# Designing a minibinder for an isoprenoid synthase domain-containing protein-like target

The target was the isoprenoid synthase domain-containing protein-like sequence from Percomorphaceae.

Target sequence: MEDHHKKMQSDSCDPDRPTHPGTFPTCEAGRSDHQPAESSVDFPVSVVLPAGGTGERTGLQTPKQFCLFMGRPLISYTIQAFERVSWIQSIVVVVAREHMDLMTDIVQQFQHTKVRVVPGGSTRHRSIYNGVLALGEEGRPVADKPKVVLIHDAVRPFVEEDFLYKIAMAAKEQGVSMITASISHII

Starting binder: QREERIFRKIKEKMSYLRSLARRRKGSDTIRELAYLAYALAEEIEEEIEEEGEEAILTLAFKLPDDQ

Structure prediction before any mutation:
Amino acid sequence: MEDHHKKMQSDSCDPDRPTHPGTFPTCEAGRSDHQPAESSVDFPVSVVLPAGGTGERTGLQTPKQFCLFMGRPLISYTIQAFERVSWIQSIVVVVAREHMDLMTDIVQQFQHTKVRVVPGGSTRHRSIYNGVLALGEEGRPVADKPKVVLIHDAVRPFVEEDFLYKIAMAAKEQGVSMITASISHII
Amino acid sequence: QREERIFRKIKEKMSYLRSLARRRKGSDTIRELAYLAYALAEEIEEEIEEEGEEAILTLAFKLPDDQ
């Protein structure tokens, strides 16, 4: 079992190399590297994950988003990928009404702190619609309303933060943007 | 190549959809904008699937500034 304890660099953690000439009076001992990653988004961004599938494609068994991979539902991997993005403030997961309790249990079990679960409609389109409405609900704190919404399929856990950054910026500027699977391009 | 043709079609559709999305901001409700964004995504996915190709992974759109 490999455990990355914080026992780091008891002695050697001097990556700050005091000999850095450009910051000579400064071994930037460090906290001056609070560089706001140039790739960080400075406006509110939220995600909608439509996951209203009933399992028709999997033959009336467990819907694909809830199938386990290494003991963990597929949708939880997708949620985790977005939760790792520091500038995404919230995630709305939209599931069929009969899956509300299941999804709530998953959120608790895997400690998905950015997730809100809402009921979806009978189609993917209606589930997306419900998720976006939840982000604009009356009564939400004004500070929580996102400037940009990302919509992503709940069964696709492969998410690249650099691409998300680019389409969030492009959407704010131009109204809409997207990533496609076949050419891995931002449009 | 096949990928280049699909990419060109997507770019043309996106230019058109951006024009539509821009005209609807300001006075659009959250509901109308969500419907437009989803409808645009479906049009693009249908075009791609007719060619036997891939789906949109992530769609991003701007919500209107609010009242």

All structures and effects on binding were computed, and none was tested experimentally.

## 1. R18V/L59K

R18V/L59K was a poorer predicted binder than the starting design, which remained the template. Binder R18 had hydrogen-bonded to target Q174 and the backbones of target V176 and I187, while binder L59 had rested against target I151 and M178. The mutant could not be placed reliably, so its contacts were unknown. Losing arginine's hydrogen bonds and putting a charge among hydrophobic side chains were both plausible costs.

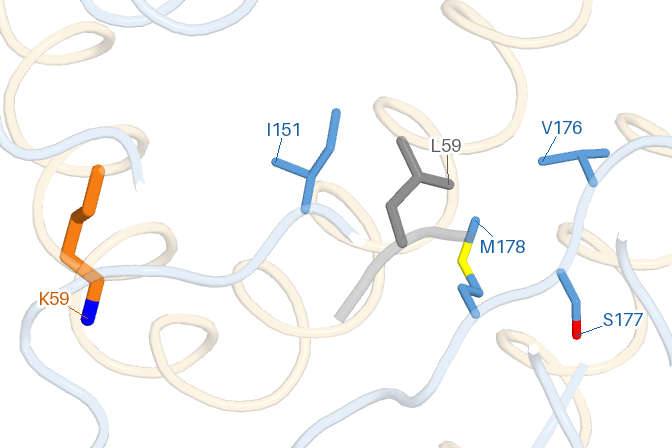
L59K laid onto the earlier pose, with the old side chain gray, the new one orange, and target I151, V176, S177 and M178 blue. Here and below, any dashes link polar atoms that lie close in one sampled model; the description keeps to bonds found in a majority of the models.

## 2. M14L/I56D

M14L/I56D came out ahead in the prediction and became the template. In the binder's first helix, L14 kept methionine's contacts with target V176, S177 and M178, but not I187. In the binder's loop, I56 had touched target M178, whereas D56 lay against target R156 and S182 and made backbone hydrogen bonds to target T180, A181 and S182. An acid plausibly suited the neighboring arginine, although neither substitution was tested alone.

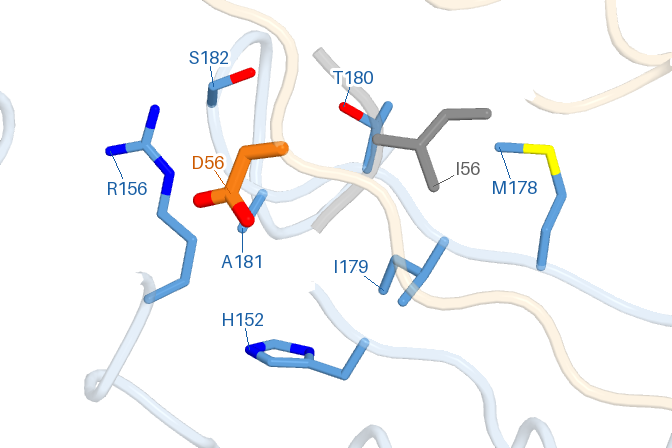
I56D with target R156, M178, T180, A181 and S182.

## 3. D56I/F61I

D56I/F61I came out about level in the prediction, so the template stayed. Binder I56 returned to target M178, giving up the aspartate's contacts. On the binder's strand, I61 kept the backbone hydrogen bond to target V149 but lost phenylalanine's packing against target V132, V149, I151 and V176. The contacts did not explain why these losses cost so little.

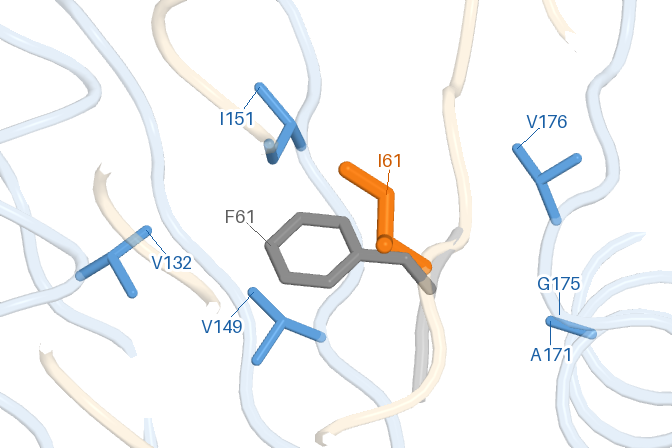
F61I with target V132, V149, I151 and V176.

## 4. Y38E/E42K

Y38E/E42K gave a better predicted binder, and both substitutions were carried forward. In the binder's second helix, Y38 had touched only target H125, while E38 also reached target Y129 and formed a salt bridge with target R126. Binder K42 lay against target H125, as the glutamate had. The new charge pair offered a likely explanation, though its share could not be separated from that of E42K.

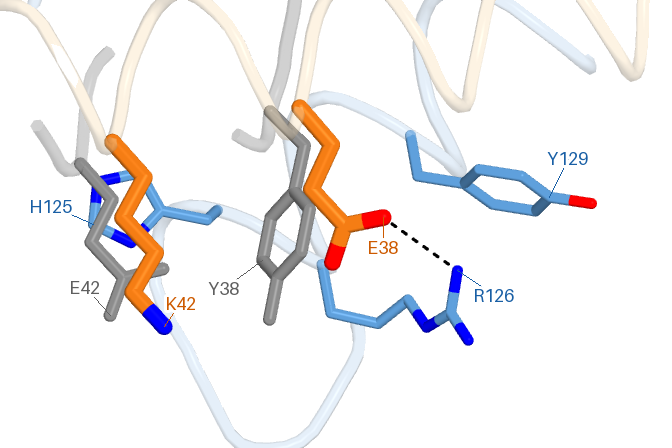
Y38E/E42K with target H125, R126 and Y129.

## 5. A55P

A55P fell behind the template in the prediction and was dropped. In the binder's loop, A55 had no consistent contact with the target in this comparison, and P55 only grazed target R156. Farther away, binder Y35 lost its packing against target Y129. Proline restricts the backbone and removes its amide hydrogen, which may have disturbed the loop leading into the strand.

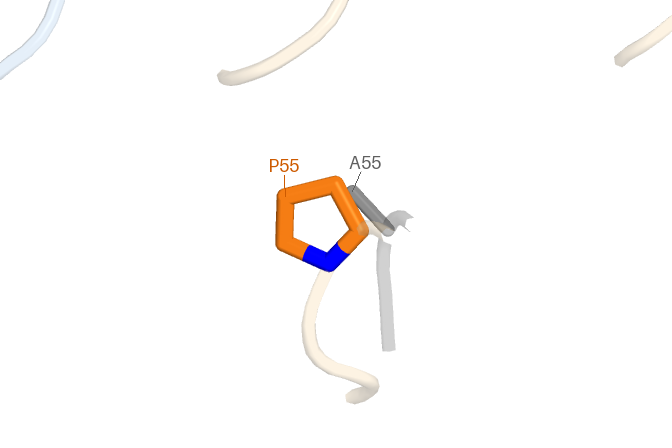
A55P, with no target residue near enough to be drawn.

## 6. L59R/L63H

With L59R/L63H, the design was a poorer predicted binder, and the template stood. Binder L59 had packed against target M178 and paired its backbone with target I151. Binder L63, just past the strand, had touched target P146 and V149 and paired with target K147. The mutant adopted a different pose, in which neither new residue held a stable contact. Polar side chains probably fitted these hydrophobic sites badly.

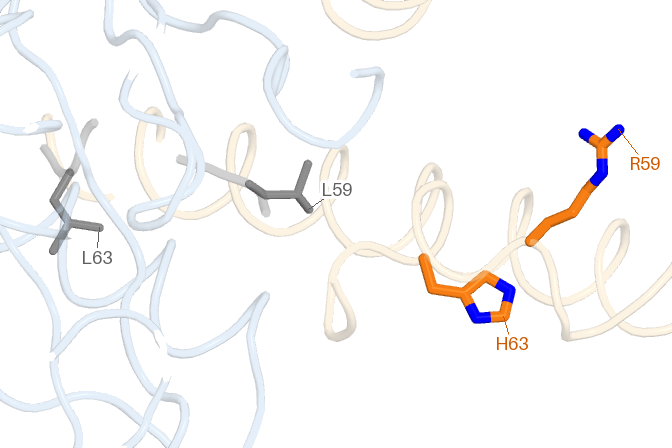
L59R/L63H with the old binder laid onto the new pose and no target residue near enough to be drawn.

## 7. E45Q/D56Y

The prediction put E45Q/D56Y behind the template. In the binder's second helix, E45 had formed a salt bridge with target R124 and a hydrogen bond with target H125, and Q45 kept neither. Binder Y56 preserved the loop's backbone bonds to target T180 and A181 but lost the salt bridge to target R156. Each substitution removed an acid from beside an arginine, so either could have contributed.

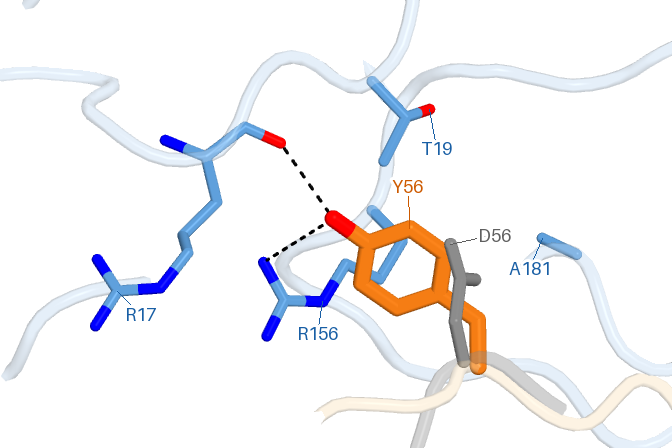
D56Y with target R17, T19, R156 and A181.

## 8. D66N

D66N was a better predicted binder and became the template. Near the binder's C terminus, D66 had only brushed target V142 and K145, and N66 made similarly faint contact with target K145. The gain belonged to this substitution alone, but the contacts did not explain why a neutral amide did better than the acid.

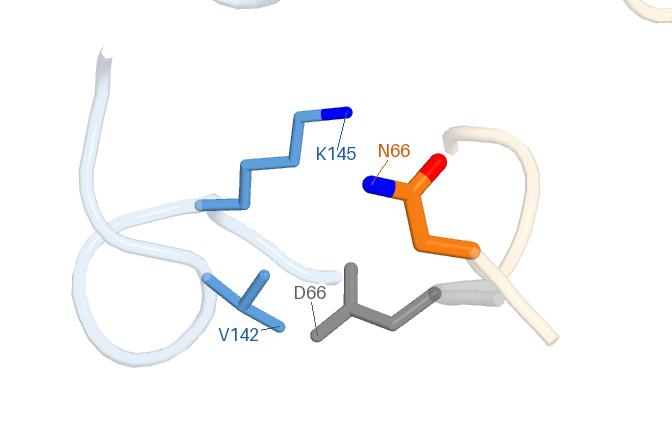
D66N with target V142 and K145.

## 9. E3N/Y35I

E3N/Y35I came out behind in the prediction and was not kept. Early in the binder's first helix, E3 had packed against target I183, which the shorter N3 scarcely reached. In the second helix, binder I35 still touched target Y129, as the tyrosine had. Reduced reach at position 3 or loss of the aromatic ring at position 35 may have been responsible.

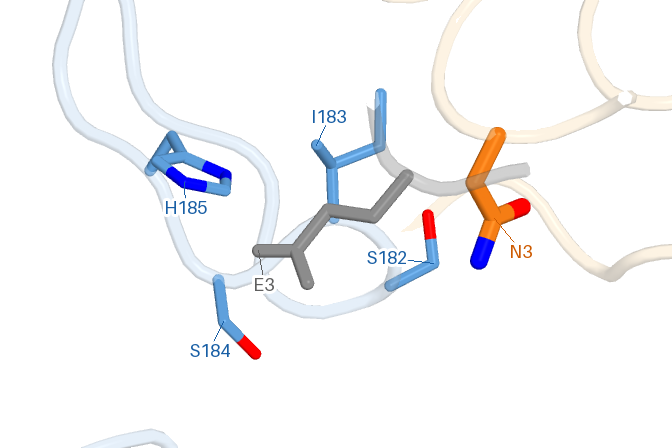
E3N with target S182, I183, S184 and H185.

## 10. L59I

L59I was a far poorer predicted binder, so leucine stayed. Binder I59 kept the backbone hydrogen bond with target I151, but its packing shifted from target M178 to I151. Elsewhere, binder E38 lost its salt bridge to target R126, and binder Y35 left target Y129. Isoleucine matches leucine in size but branches closer to the backbone, suggesting that shape mattered here as well as hydrophobicity.

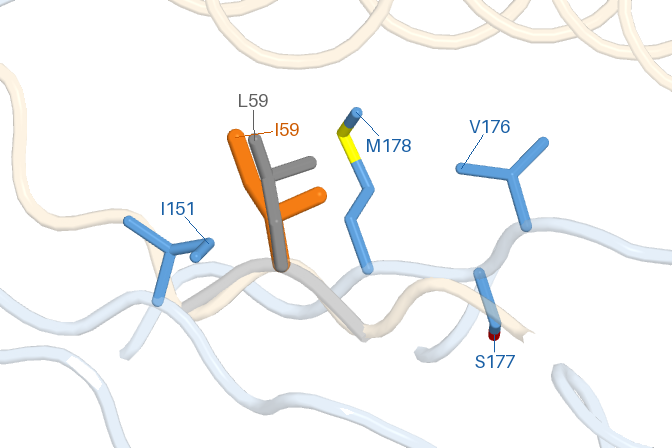
L59I with target I151, V176, S177 and M178.

## 11. I30V

I30V finished far behind the template in the prediction. From the binder's second helix, I30 had spanned target V132, L133 and G136, whereas V30 reached only V132. Along the same helix, binder A34 and Y35 lost contact with target Y129, although other contacts appeared. Removing a single carbon seemed enough to change how this helix sat on the target's helix.

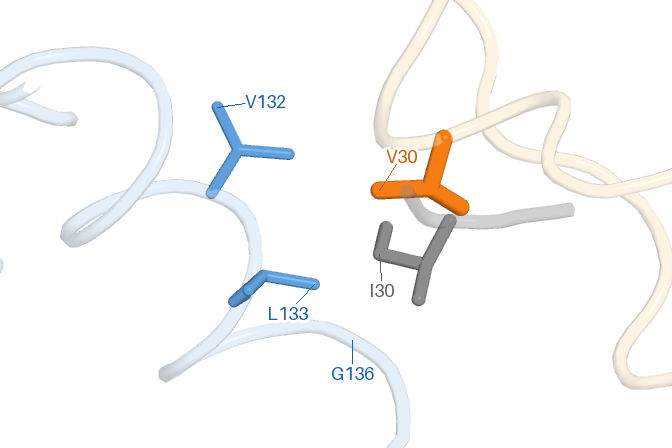
I30V with target V132, L133 and G136.

## 12. L40K/D56F

L40K/D56F produced a much poorer predicted binder and was discarded. Binder position 40, in the second helix, lay at the edge of the interface near target V176 with either residue. Binder F56 moved to target R124 and M178, abandoning the aspartate's contact with target R156 and its backbone bonds to target T180 and A181. The ring may have drawn the loop out of place, though the lysine could also have unsettled the binder's fold.

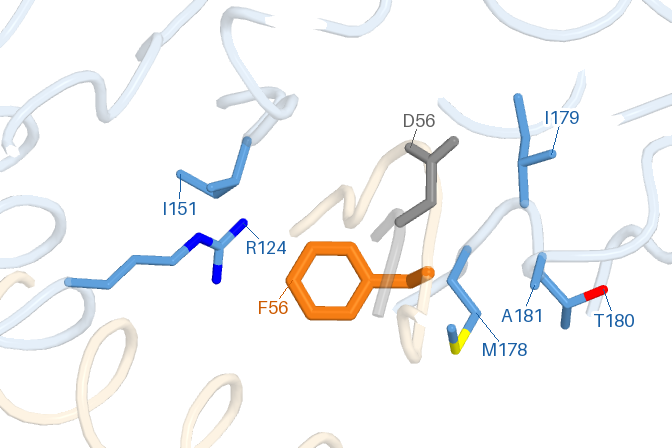
D56F with target R124, M178, T180 and A181, the old binder laid onto the new pose.

## 13. L63N

In the prediction, L63N came out behind, leaving the template unchanged. Binder N63 kept the backbone pairing with target K147 and added a hydrogen bond to the backbone of target P146, but lost leucine's packing against target P146 and V149. Binder R18 also lost its hydrogen bond to target Q174. The added polar bond apparently did not make up for the lost hydrophobic contact.

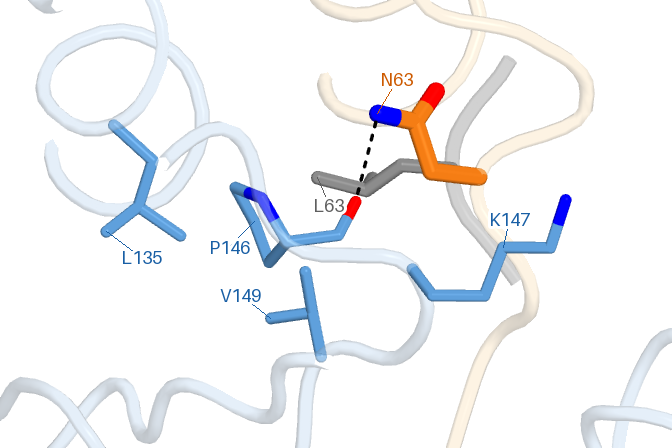
L63N with target L135, P146, K147 and V149.

## 14. E53N

The E53N mutant was a poorer predicted binder than the template. In the binder's loop, E53 had leaned on target S182, while N53 found no lasting partner. Binder I48 also lost contact with target T180. Asparagine is both shorter than glutamate and uncharged, so either reach or charge could have mattered.

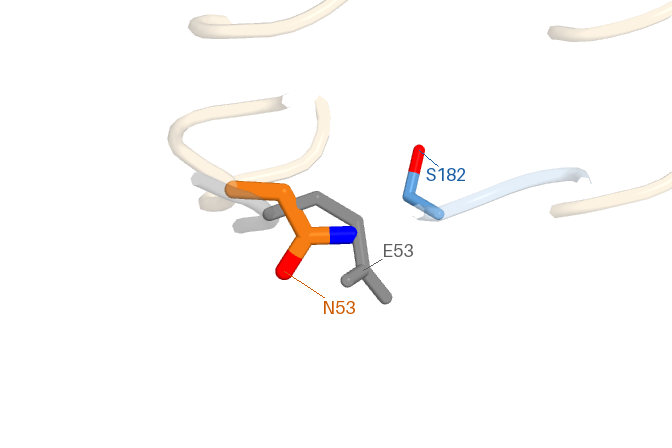
E53N with target S182.

## 15. D56N/L59V

D56N/L59V came out far behind in the prediction and was dropped. Binder N56 stayed against target R156 and A181, now without a charge, and exchanged the backbone bond to target T180 for a hydrogen bond to the backbone of target F158. Binder V59 retained leucine's contacts with target I151 and M178, yet binder E38 lost its salt bridge to target R126, as with L59I. That parallel suggested a cost of β-branching at position 59, though D56N may have contributed.

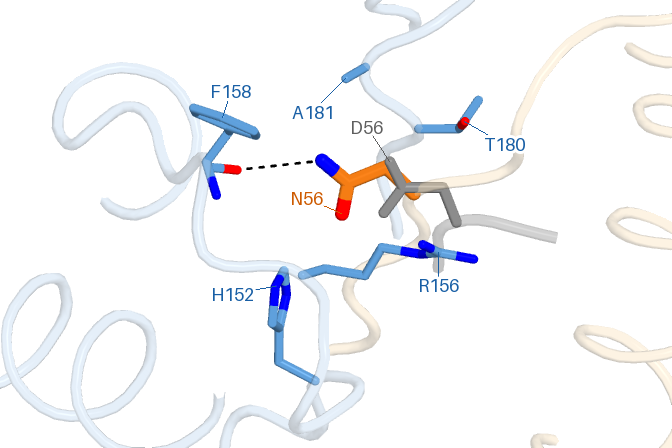
D56N with target R156, F158, T180 and A181.

## 16. I10N/K42E

I10N/K42E made a poorer predicted binder, and the template was retained. In the binder's first helix, I10 had covered target M178 and I187, but N10 made no persistent contact. Binder K42 had packed against target H125, while E42 only skimmed target R124 and H125. Losing a hydrophobic contact was a plausible cause, but the charge reversal could not be excluded.

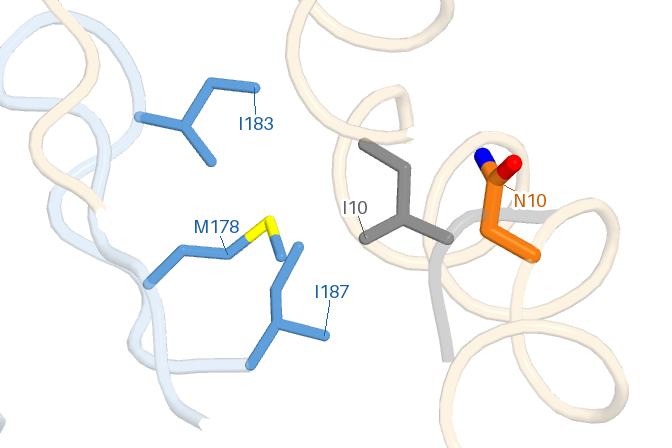
I10N with target M178, I183 and I187.

## 17. F7L/L59N

The prediction placed F7L/L59N behind the template. In the binder's first helix, F7 had rested on target I183, H185 and I187. The mutant docked differently, with binder L7 against target K166 and I167 and binder N59 no longer paired with target I151. As in the earlier mutants with a polar residue at position 59, the original pose was not recovered, which hinted at that position without isolating it.

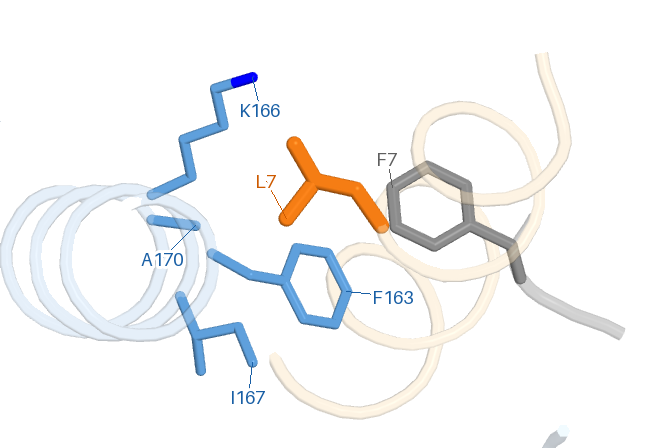
F7L with target F163, K166, I167 and A170, the old binder laid onto the new pose.

## 18. F7R/L57M

F7R/L57M came out ahead in the prediction, and both substitutions were kept. Binder R7 preserved phenylalanine's contacts with target I183 and H185, though not I187. At the start of the binder's strand, M57 touched target T180 as well as M178, which leucine had already reached. Binder D56 also gained a salt bridge with target R156 in this comparison. Long, flexible side chains may have fitted these sites well, but their separate effects were unknown.

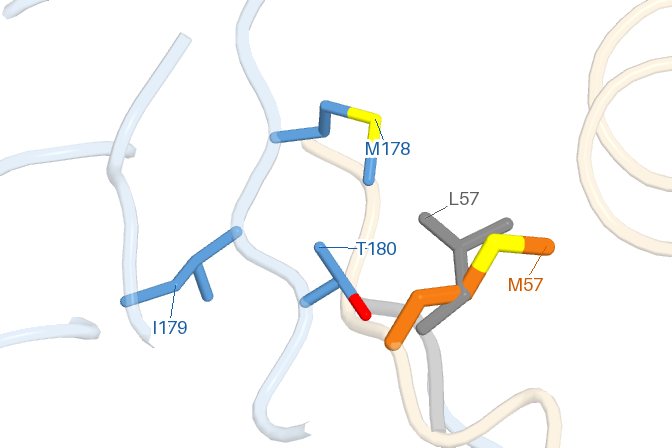
L57M with target M178, I179 and T180.

## The final design and what the target favored

The best design was mutant 18, a far better predicted binder than the start, with a confidently modeled interface. It carried F7R/M14L/Y38E/E42K/I56D/L57M/D66N.

Final sequence: QREERIRRKIKEKLSYLRSLARRRKGSDTIRELAYLAEALAKEIEEEIEEEGEEADMTLAFKLPDNQ

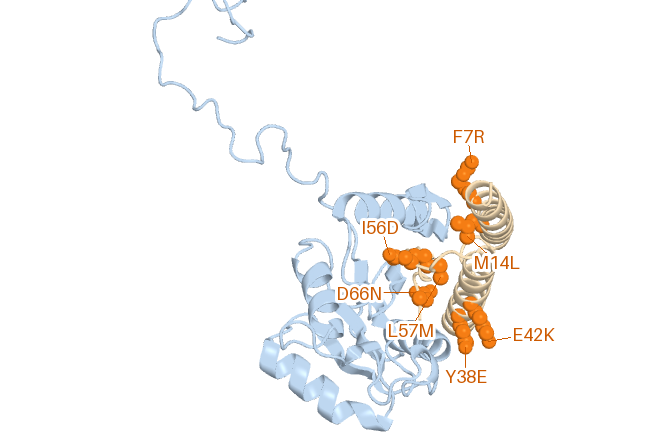
The final complex, with the target pale blue, the binder pale orange, and side chains that differ from the start as orange spheres.

The predictions favored a binder whose residues 58–63 paired their backbone with target K147, V149 and I151 on one side and target G175, S177 and I179 on the other. Leucine was preferred at binder positions 59 and 63, against target M178 and target P146 and V149 respectively. The need for an aromatic ring at binder position 61 was less clear.

On the binder's helices, the clearest preference was for isoleucine at position 30, against target V132, L133 and G136. Hydrophobic I10 and L14 of the binder covered target V176, M178 and I187, and binder R18 supplied hydrogen bonds nearby. The better predicted binders also matched acids to arginines: binder E38 to target R126, binder E45 to target R124, and binder E54 and D56 to target R156. None of these pairings was tested alone. Single substitutions favored glutamate over asparagine at binder position 53, and asparagine over aspartate at 66.

The predictions argued against β-branched or polar residues at binder position 59, polar residues at 63, valine at 30 and proline at 55. Aromatic residues at 56 and asparagine at 10 also appeared only in poorer predicted binders, though always alongside another substitution.